A minibinder and its variants against a Fusobacterium nitrite/sulfite reductase-like protein

The starting design is a three-helix minibinder of 63 residues, modelled against the strands and loops of a nitrite/sulfite reductase-like protein from Fusobacterium. Nothing here has been assayed: structures and effects on binding alike are a model's predictions.

Target, possibly a single domain of the protein: MGQELNLIAGNYICGKDFIAGTYDIELIKNYGYITIREKKNVSNIKFRKYLGENIGELKDFKNCSIEIEEKVEISGGLEVKLTPSKSTYLYN

Starting design: NPEHRLSPEEDLAAAELYQLARRKAKTNPEALYAYQVLAEGETPGEEKRFRKAVDIARRLKAQ

Structure prediction before any mutation:
């Protein structure tokens, strides 16, 4: 259905390094940015989020859609865990 | 250079610049602005705003 995986600092291509899907993203350790770039124009940021261990810093976020050939960049010493998001057919 | 977006090197440095701006934010209004923008992250169409915050933090680091 989806794919659970950990990503350390590096550059990853959806469809080559992991399968496409909607992911919940969780901080495992350290801090940095996760950046998603569009396939069509790699200069375009789909989004960028800072995650970190300090109080008040984001520790996770949900429902991050990552499509085939989009690029995921993990910076610094940040390590994250990607977990396929739950089904969206549940009631609001 | 194709866009006003951060280079890969700048992307990697951005986390350090976030921490610098955070440390200086209590006493420096420019650092506070940069910290807030860097903390919000970046969405489509806001690349120039994010780059400006990075540039502020780099200047503060050089001081």
């Amino acid at each position: 259905m989806g794919q659970e995986l950990n990503l350390i600092a590096g550059n990853y291509i959806c469809g080559k390094d992991f399968i496409a899907g909607t992911y919940d993203i969780e901080l495992i350790k350290n801090y940095g940015y996760i950046t998603i770039r569009e396939k069509k124009n790699v200069s375009n940021i789909k989004f960028r989020k800072y995650l970190g261990e300090n109080i008040g810093e984001l520790k996770d976020f949900k429902n991050c859609s990552i499509e085939i050939e989009e690029k995921v960049e993990i910076s610094g010493g940040l390590e994250v865990k990607l977990t396929p998001s739950k089904s969206t057919y549940l009631y609001n | 250079n194709p866009e006003h977006r951060l280079s890969p090197e700048e992307d990697l440095a951005a986390a350090e610049l976030y921490q610098l701006a955070r440390r200086k934010a209590k006493t420096n209004p420019e650092a506070l602005y940069a910290y807030q923008v860097l903390a919000e992250g970046e969405t489509p169409g806001e690349e120039k705003r994010f780059r400006k915050a990075v540039d502020i933090a780099r200047r503060l680091k050089a001081q």

Along the binder's first helix, D11 forms salt bridges with target R37 and R48, while A14 and A15 lie against target Y31, G32 and Y33. Further along, Y18 and Q19 meet target Y50 and E57, and R22 rests on target N54. Binder L38, in the second helix, hydrogen-bonds through its backbone to target Y33. The following loop sets E42 against target R48, and F50 of the third helix touches target Y33 and R48. Each variant is built on and compared with the best design so far, called the reference.

1. Scoring of D11W against the target places its predicted binding below the reference. The aspartate pairs with target R37 and R48, despite the nearby like charge of target E73. With tryptophan, the binder cannot be placed reliably, so the explanation is tentative: a bulky neutral ring probably cannot replace those salt bridges.

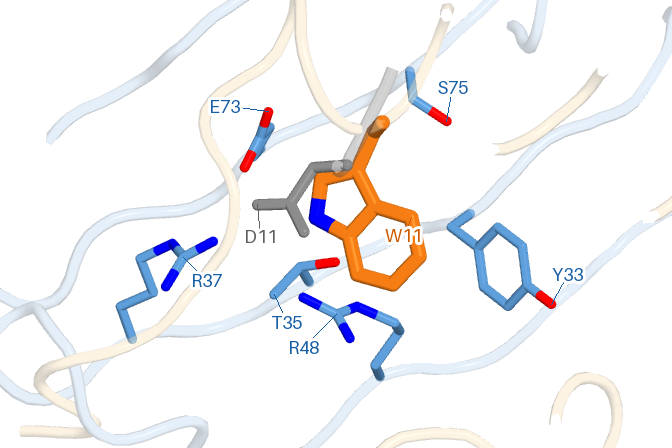
D11W is overlaid on the earlier pose near target R37, R48 and E73, with the old side chain gray, the new one orange and target residues blue. The close-ups each come from a single predicted structure, whose polar contacts are dashed; the text follows the consensus of the predictions, so the two can differ.

2. Scoring L6F suggests poorer binding. The leucine, in the binder's opening loop, only grazes target R37 and R48. The phenylalanine variant has an uncertain pose, and such faint original contacts do little to explain the loss.

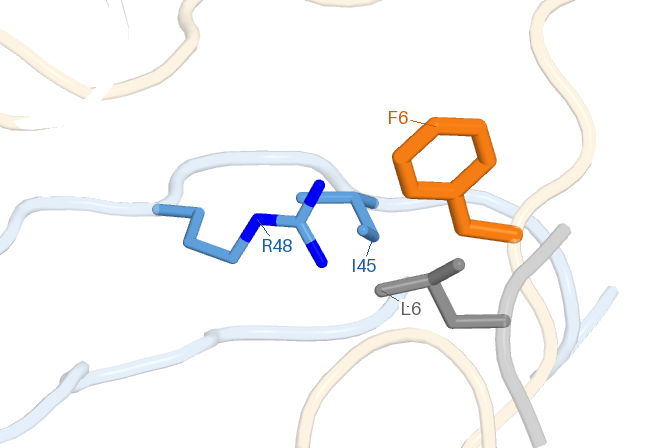
L6F is shown beside target I45 and R48.

3. On evaluation, the E3G variant is expected to bind more weakly than the reference. This loop glutamate has no lasting contact with the target, and the variant's placement is unreliable. Glycine may loosen the loop, but the contacts offer no explanation.

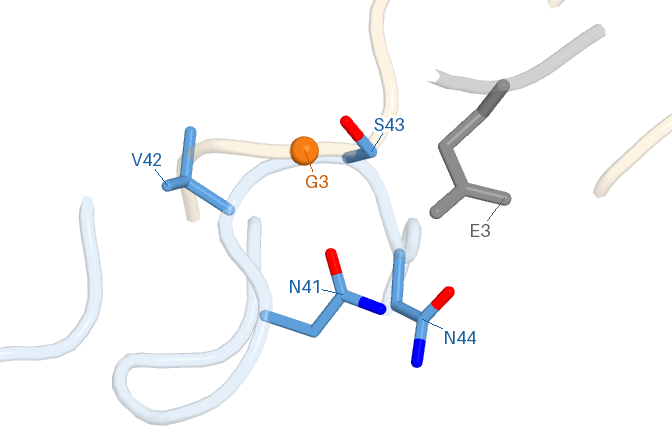
E3G is overlaid on the earlier pose near target N41, S43 and N44.

4. In the computational screen, L12S is predicted to leave binding about the same. The first-helix leucine brushes target S75 and G76, whereas serine makes no persistent contact. Binder R5 also loses its hydrogen bond to the backbone of target S43, apparently at little cost. The starting design remains the reference.

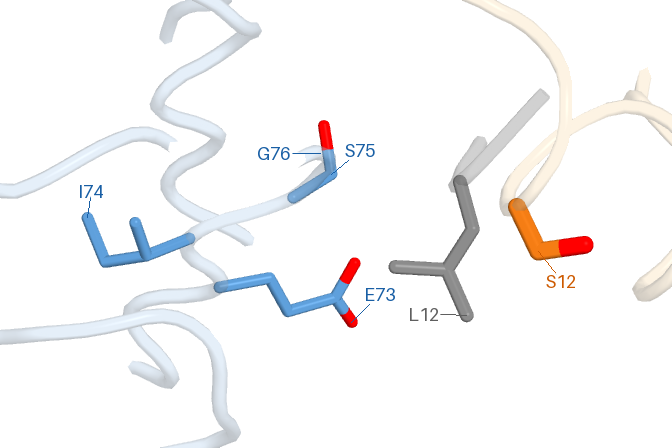
L12S is shown with target E73, S75 and G76.

5. Y18V is classed by the model as affinity-enhancing. Tyrosine lies against target Y50 and hydrogen-bonds to target E57; valine instead nestles against target Y33 and Y50. Hydrogen bonds also appear from binder Q19 to target N54 and from binder Y35 to target E57. A compact nonpolar group plausibly suits the aromatic rings while leaving room for these polar partners. This variant becomes the reference.

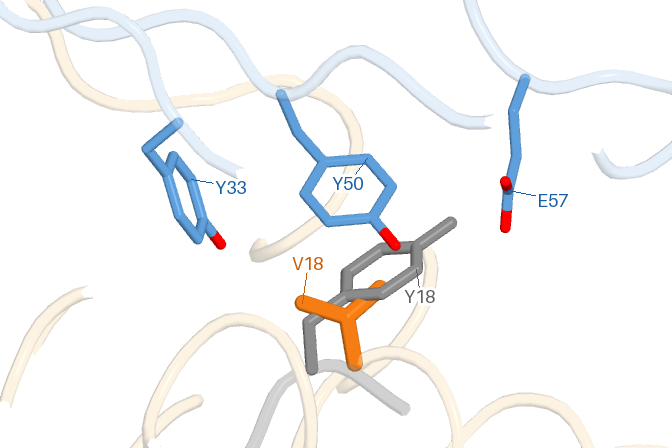
Y18V is shown among target Y33, Y50 and E57.

6. R22T appears to impair predicted binding severely. The arginine extends from the first helix to rest on target N54. Threonine may be too short to do so, and its branching is less suited to a helix, but without a dependable pose neither reason is certain.

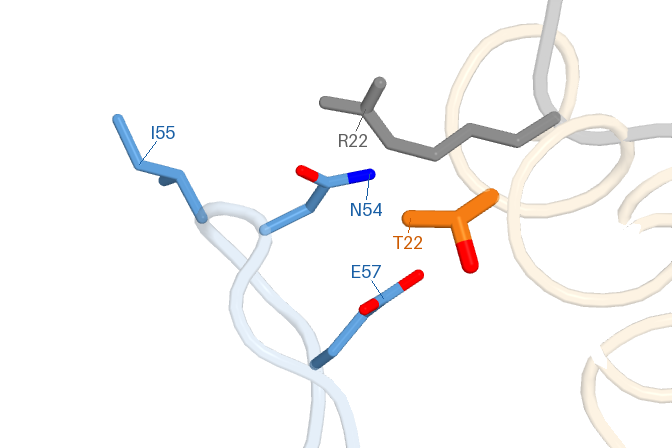
R22T is shown near target N54, I55 and E57.

7. Scoring of P2L places it roughly level with the reference in predicted binding. Near the binder's amino terminus, proline just skims target S43, and leucine finds no stable partner. Binder Q19 loses its hydrogen bond to target E57 without evident penalty. The change is not kept.

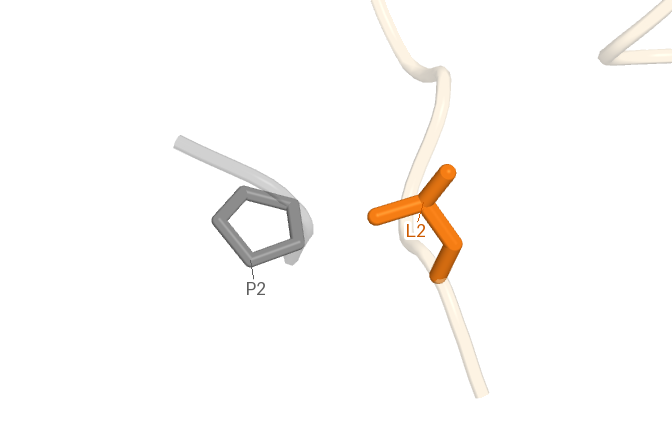
P2L is shown with the old binder laid onto the new pose and no target residue near enough to draw.

8. Scoring A39K suggests much better binding in the model. Alanine, in the second helix, scarcely reaches target Y50, whereas lysine hydrogen-bonds to the backbone of target G56. Its length probably carries the amino group to a loop carbonyl, and its positive charge may also suit neighbouring target E57. The reference now carries Y18V+A39K.

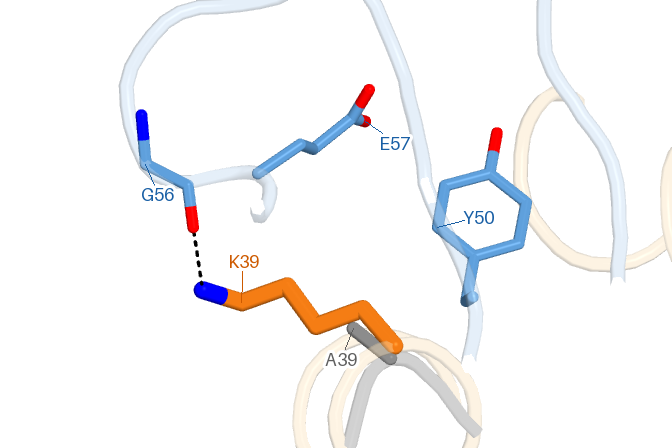
A39K is shown with target Y50, G56 and E57.

9. Evaluation of A14I predicts weaker binding than the reference. Both side chains sit against target Y33, and contacts are added elsewhere: the backbone of binder L6 hydrogen-bonds to target R37, binder D11 bonds to target T35, and binder L12 meets target G76. These gains do not explain the decline, although the branched isoleucine may fit awkwardly against the ring.

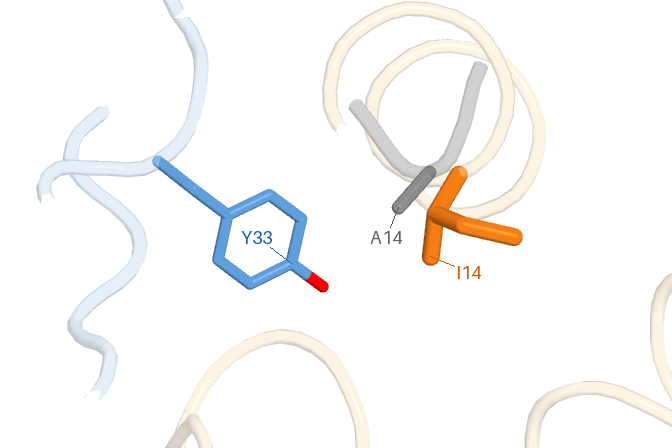
A14I is shown next to target Y33.

10. The screen predicts that R5M weakens binding. In the reference, this loop arginine leans on target S43, while methionine holds no regular contact. A long polar side chain seems better matched to this polar target loop.

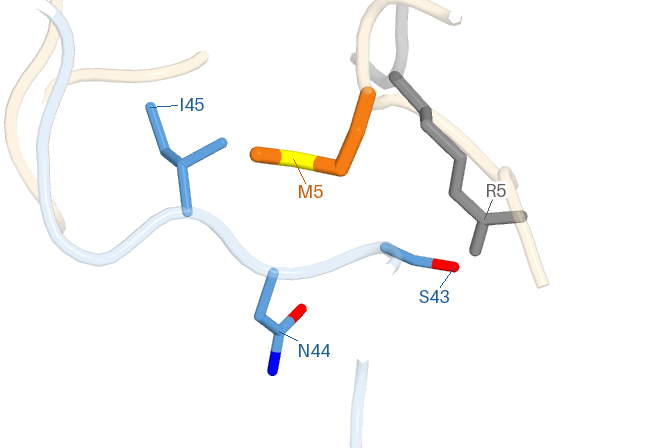
R5M is shown beside target S43, N44 and I45.

11. The computed classification of Q19D is affinity-reducing. From the first helix, glutamine lies against target Y31 and hydrogen-bonds to target Y50, N54 and E57. Aspartate keeps none of these contacts, probably because it is shorter, lacks the amide's donor group and would bring negative charge toward target E57.

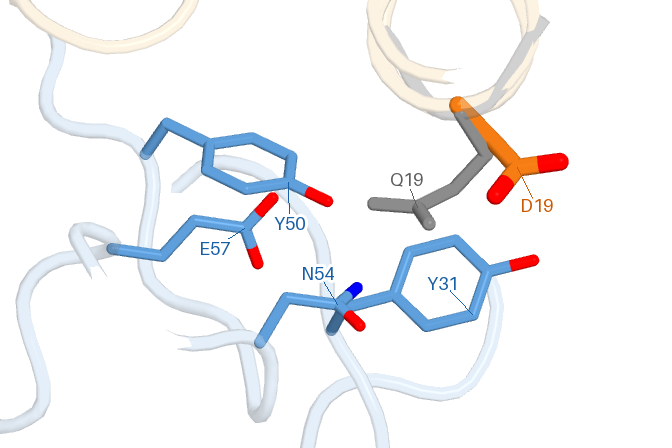
Q19D is shown among target Y31, Y50, N54 and E57.

12. E16D appears to have little effect on modelled binding. The first-helix glutamate both touches target Y31 and hydrogen-bonds to it. Aspartate gives up the packing but retains the bond, which suggests that the bond is the more valuable part. The reference keeps E16.

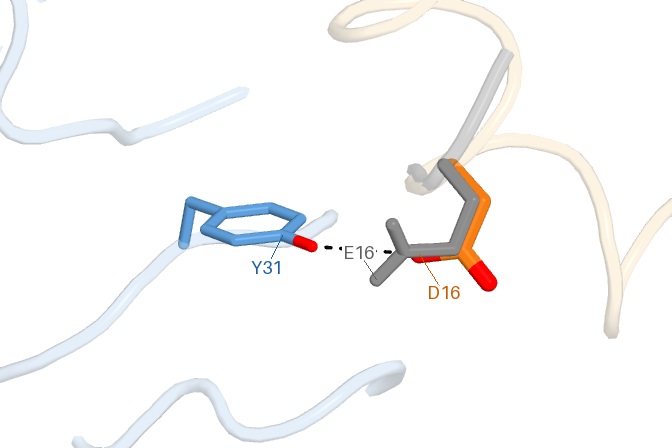
E16D is shown next to target Y31.

13. Scoring of A15L puts its predicted affinity far below the reference. Alanine touches target Y31, and leucine adds target G32. Binder K39 gains contact with target Y50, but binder V18 parts from target Y33 and binder Q19 loses its bond to target N54. The longer side chain may wedge the first helix out of its close fit.

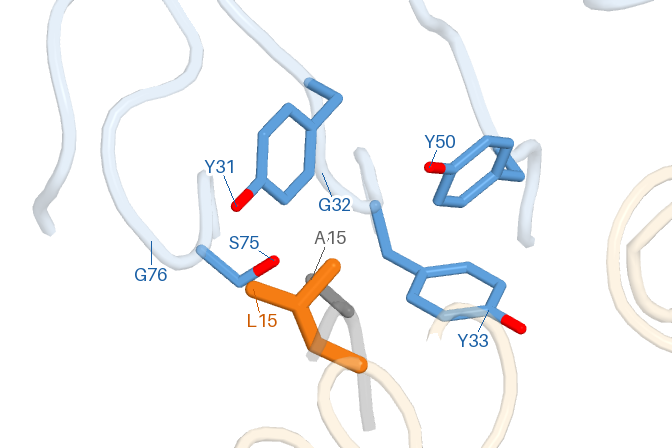
A15L is shown with target Y31, G32, Y33 and Y50.

14. Scoring E16A points to poorer predicted binding. Alanine loses both the hydrogen bond and the packing with target Y31. Since aspartate is tolerated with the bond alone, the missing acceptor is the likely cause.

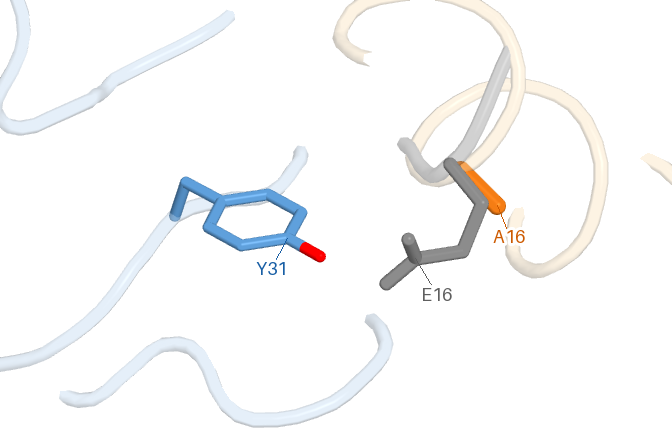
E16A is shown beside target Y31.

15. When evaluated, E16I is expected to bind less strongly than the reference. Isoleucine makes only glancing contact with target Y31, and its side chain cannot hydrogen-bond. Nonpolar bulk thus seems no substitute for the carboxylate shared by glutamate and aspartate.

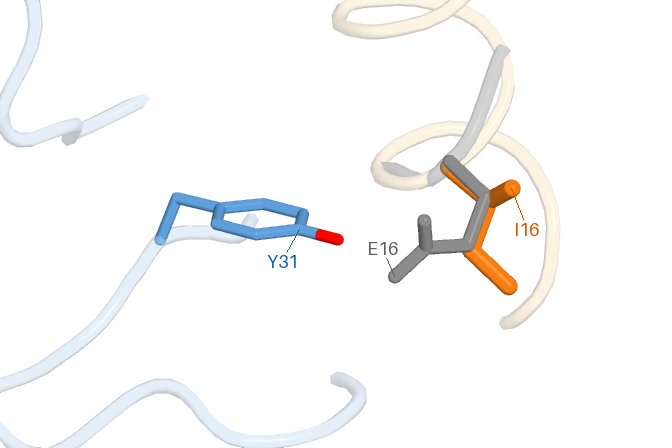
E16I is shown near target Y31.

16. In the screen, K39E is predicted to weaken binding. The bond to the backbone of target G56 disappears, and glutamate lies against target E57, with which binder Y35 loses its packing. Like the original alanine, glutamate offers no side-chain donor, and it probably adds repulsion between like charges.

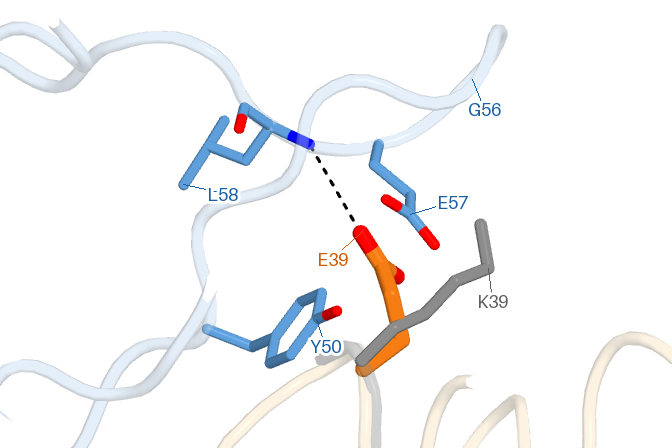
K39E is shown with target Y50, G56 and E57.

17. The model classes A15P as affinity-enhancing. Where alanine touches only target Y31, proline fits against target Y31, G32, Y33, S75 and G76. Proline often disturbs helices, but here its compact ring seems to fill a shallow hollow without disrupting neighbouring contacts as leucine does. The reference now carries A15P+Y18V+A39K.

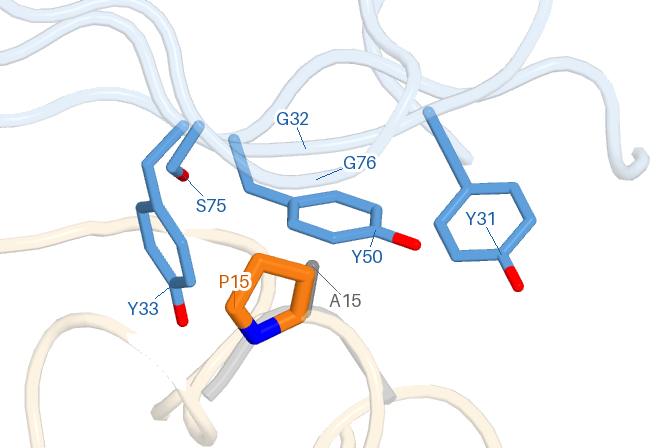
A15P is shown among target Y31, G32, Y33, S75 and G76.

18. P15S appears to impair computed binding greatly. Of proline's partners, serine retains only target G32 and Y33, and binder E16 loses both its bond and its packing with target Y31. A small polar side chain probably leaves the hollow underfilled, so proline stays.

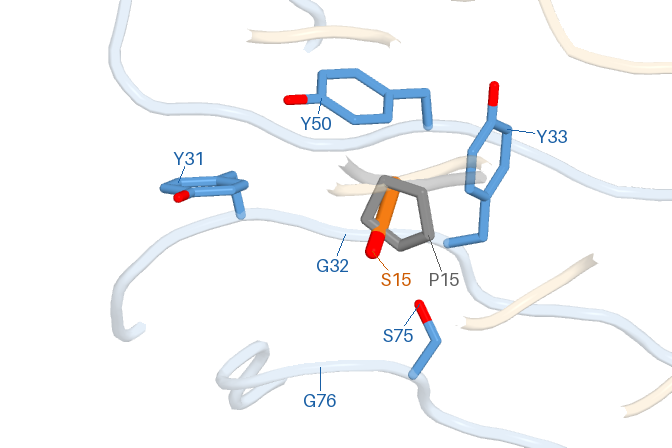
P15S is shown with target Y31, G32, Y33, S75 and G76.

19. Scoring of L12A places its expected binding about level with the reference. Neither leucine nor alanine maintains contact with the target in this background. As with serine earlier, the side chain seems to matter little, and L12 is retained.

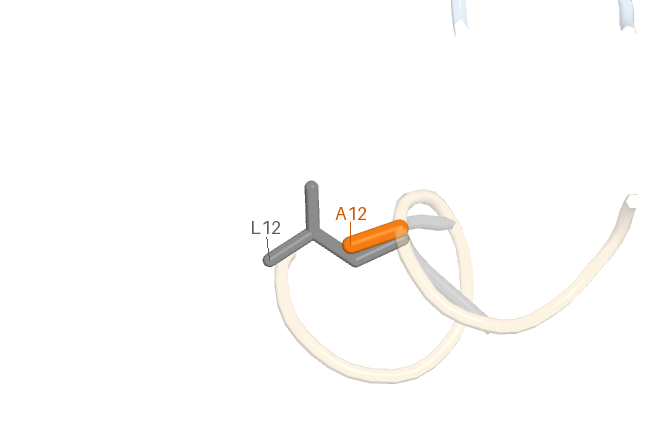
L12A is shown with no target residue close enough to draw.

The best design overall is A15P+Y18V+A39K. It is predicted to bind far better than the starting design, and its interface is modelled with confidence.

Final design: NPEHRLSPEEDLAAPELVQLARRKAKTNPEALYAYQVLKEGETPGEEKRFRKAVDIARRLKAQ

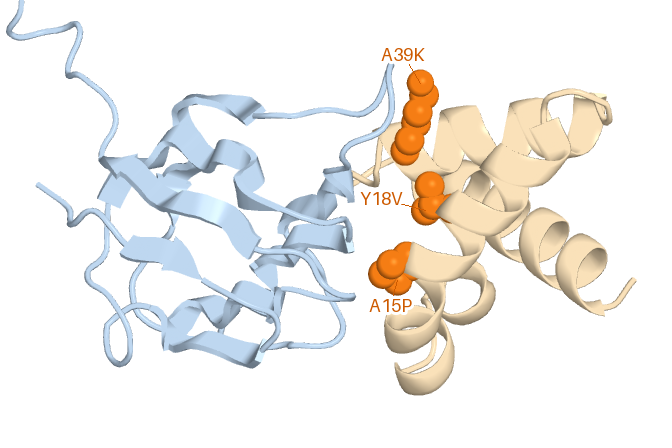
The whole final complex is shown with the target pale blue, the binder pale orange and the side chains that differ from the start as orange spheres.

The predictions favor a binder whose first helix fits closely against target Y31, Y33 and Y50 through compact nonpolar side chains: alanine at binder position 14, proline at 15 and valine at 18. The larger residues tried at these positions fare worse, as does serine at 15, and added contacts do not guarantee a better fit.

Around this core, they favor polar groups of suitable reach and charge. On the binder, these are aspartate at 11 for target R37 and R48, either acidic residue at 16 for target Y31, glutamine at 19 for target Y50, N54 and E57, and lysine at 39 for the backbone of target G56. Arginines at 5 and 22 are preferred to the replacements tried. Binder Y35, L38, E42, P44 and F50 also line the interface, though no variant tests them.

Binder positions 2 and 12 appear tolerant. The predictions argue against acidic residues at 19 or 39, near target E57, against bulky aromatics at 6 or 11, and against glycine at 3.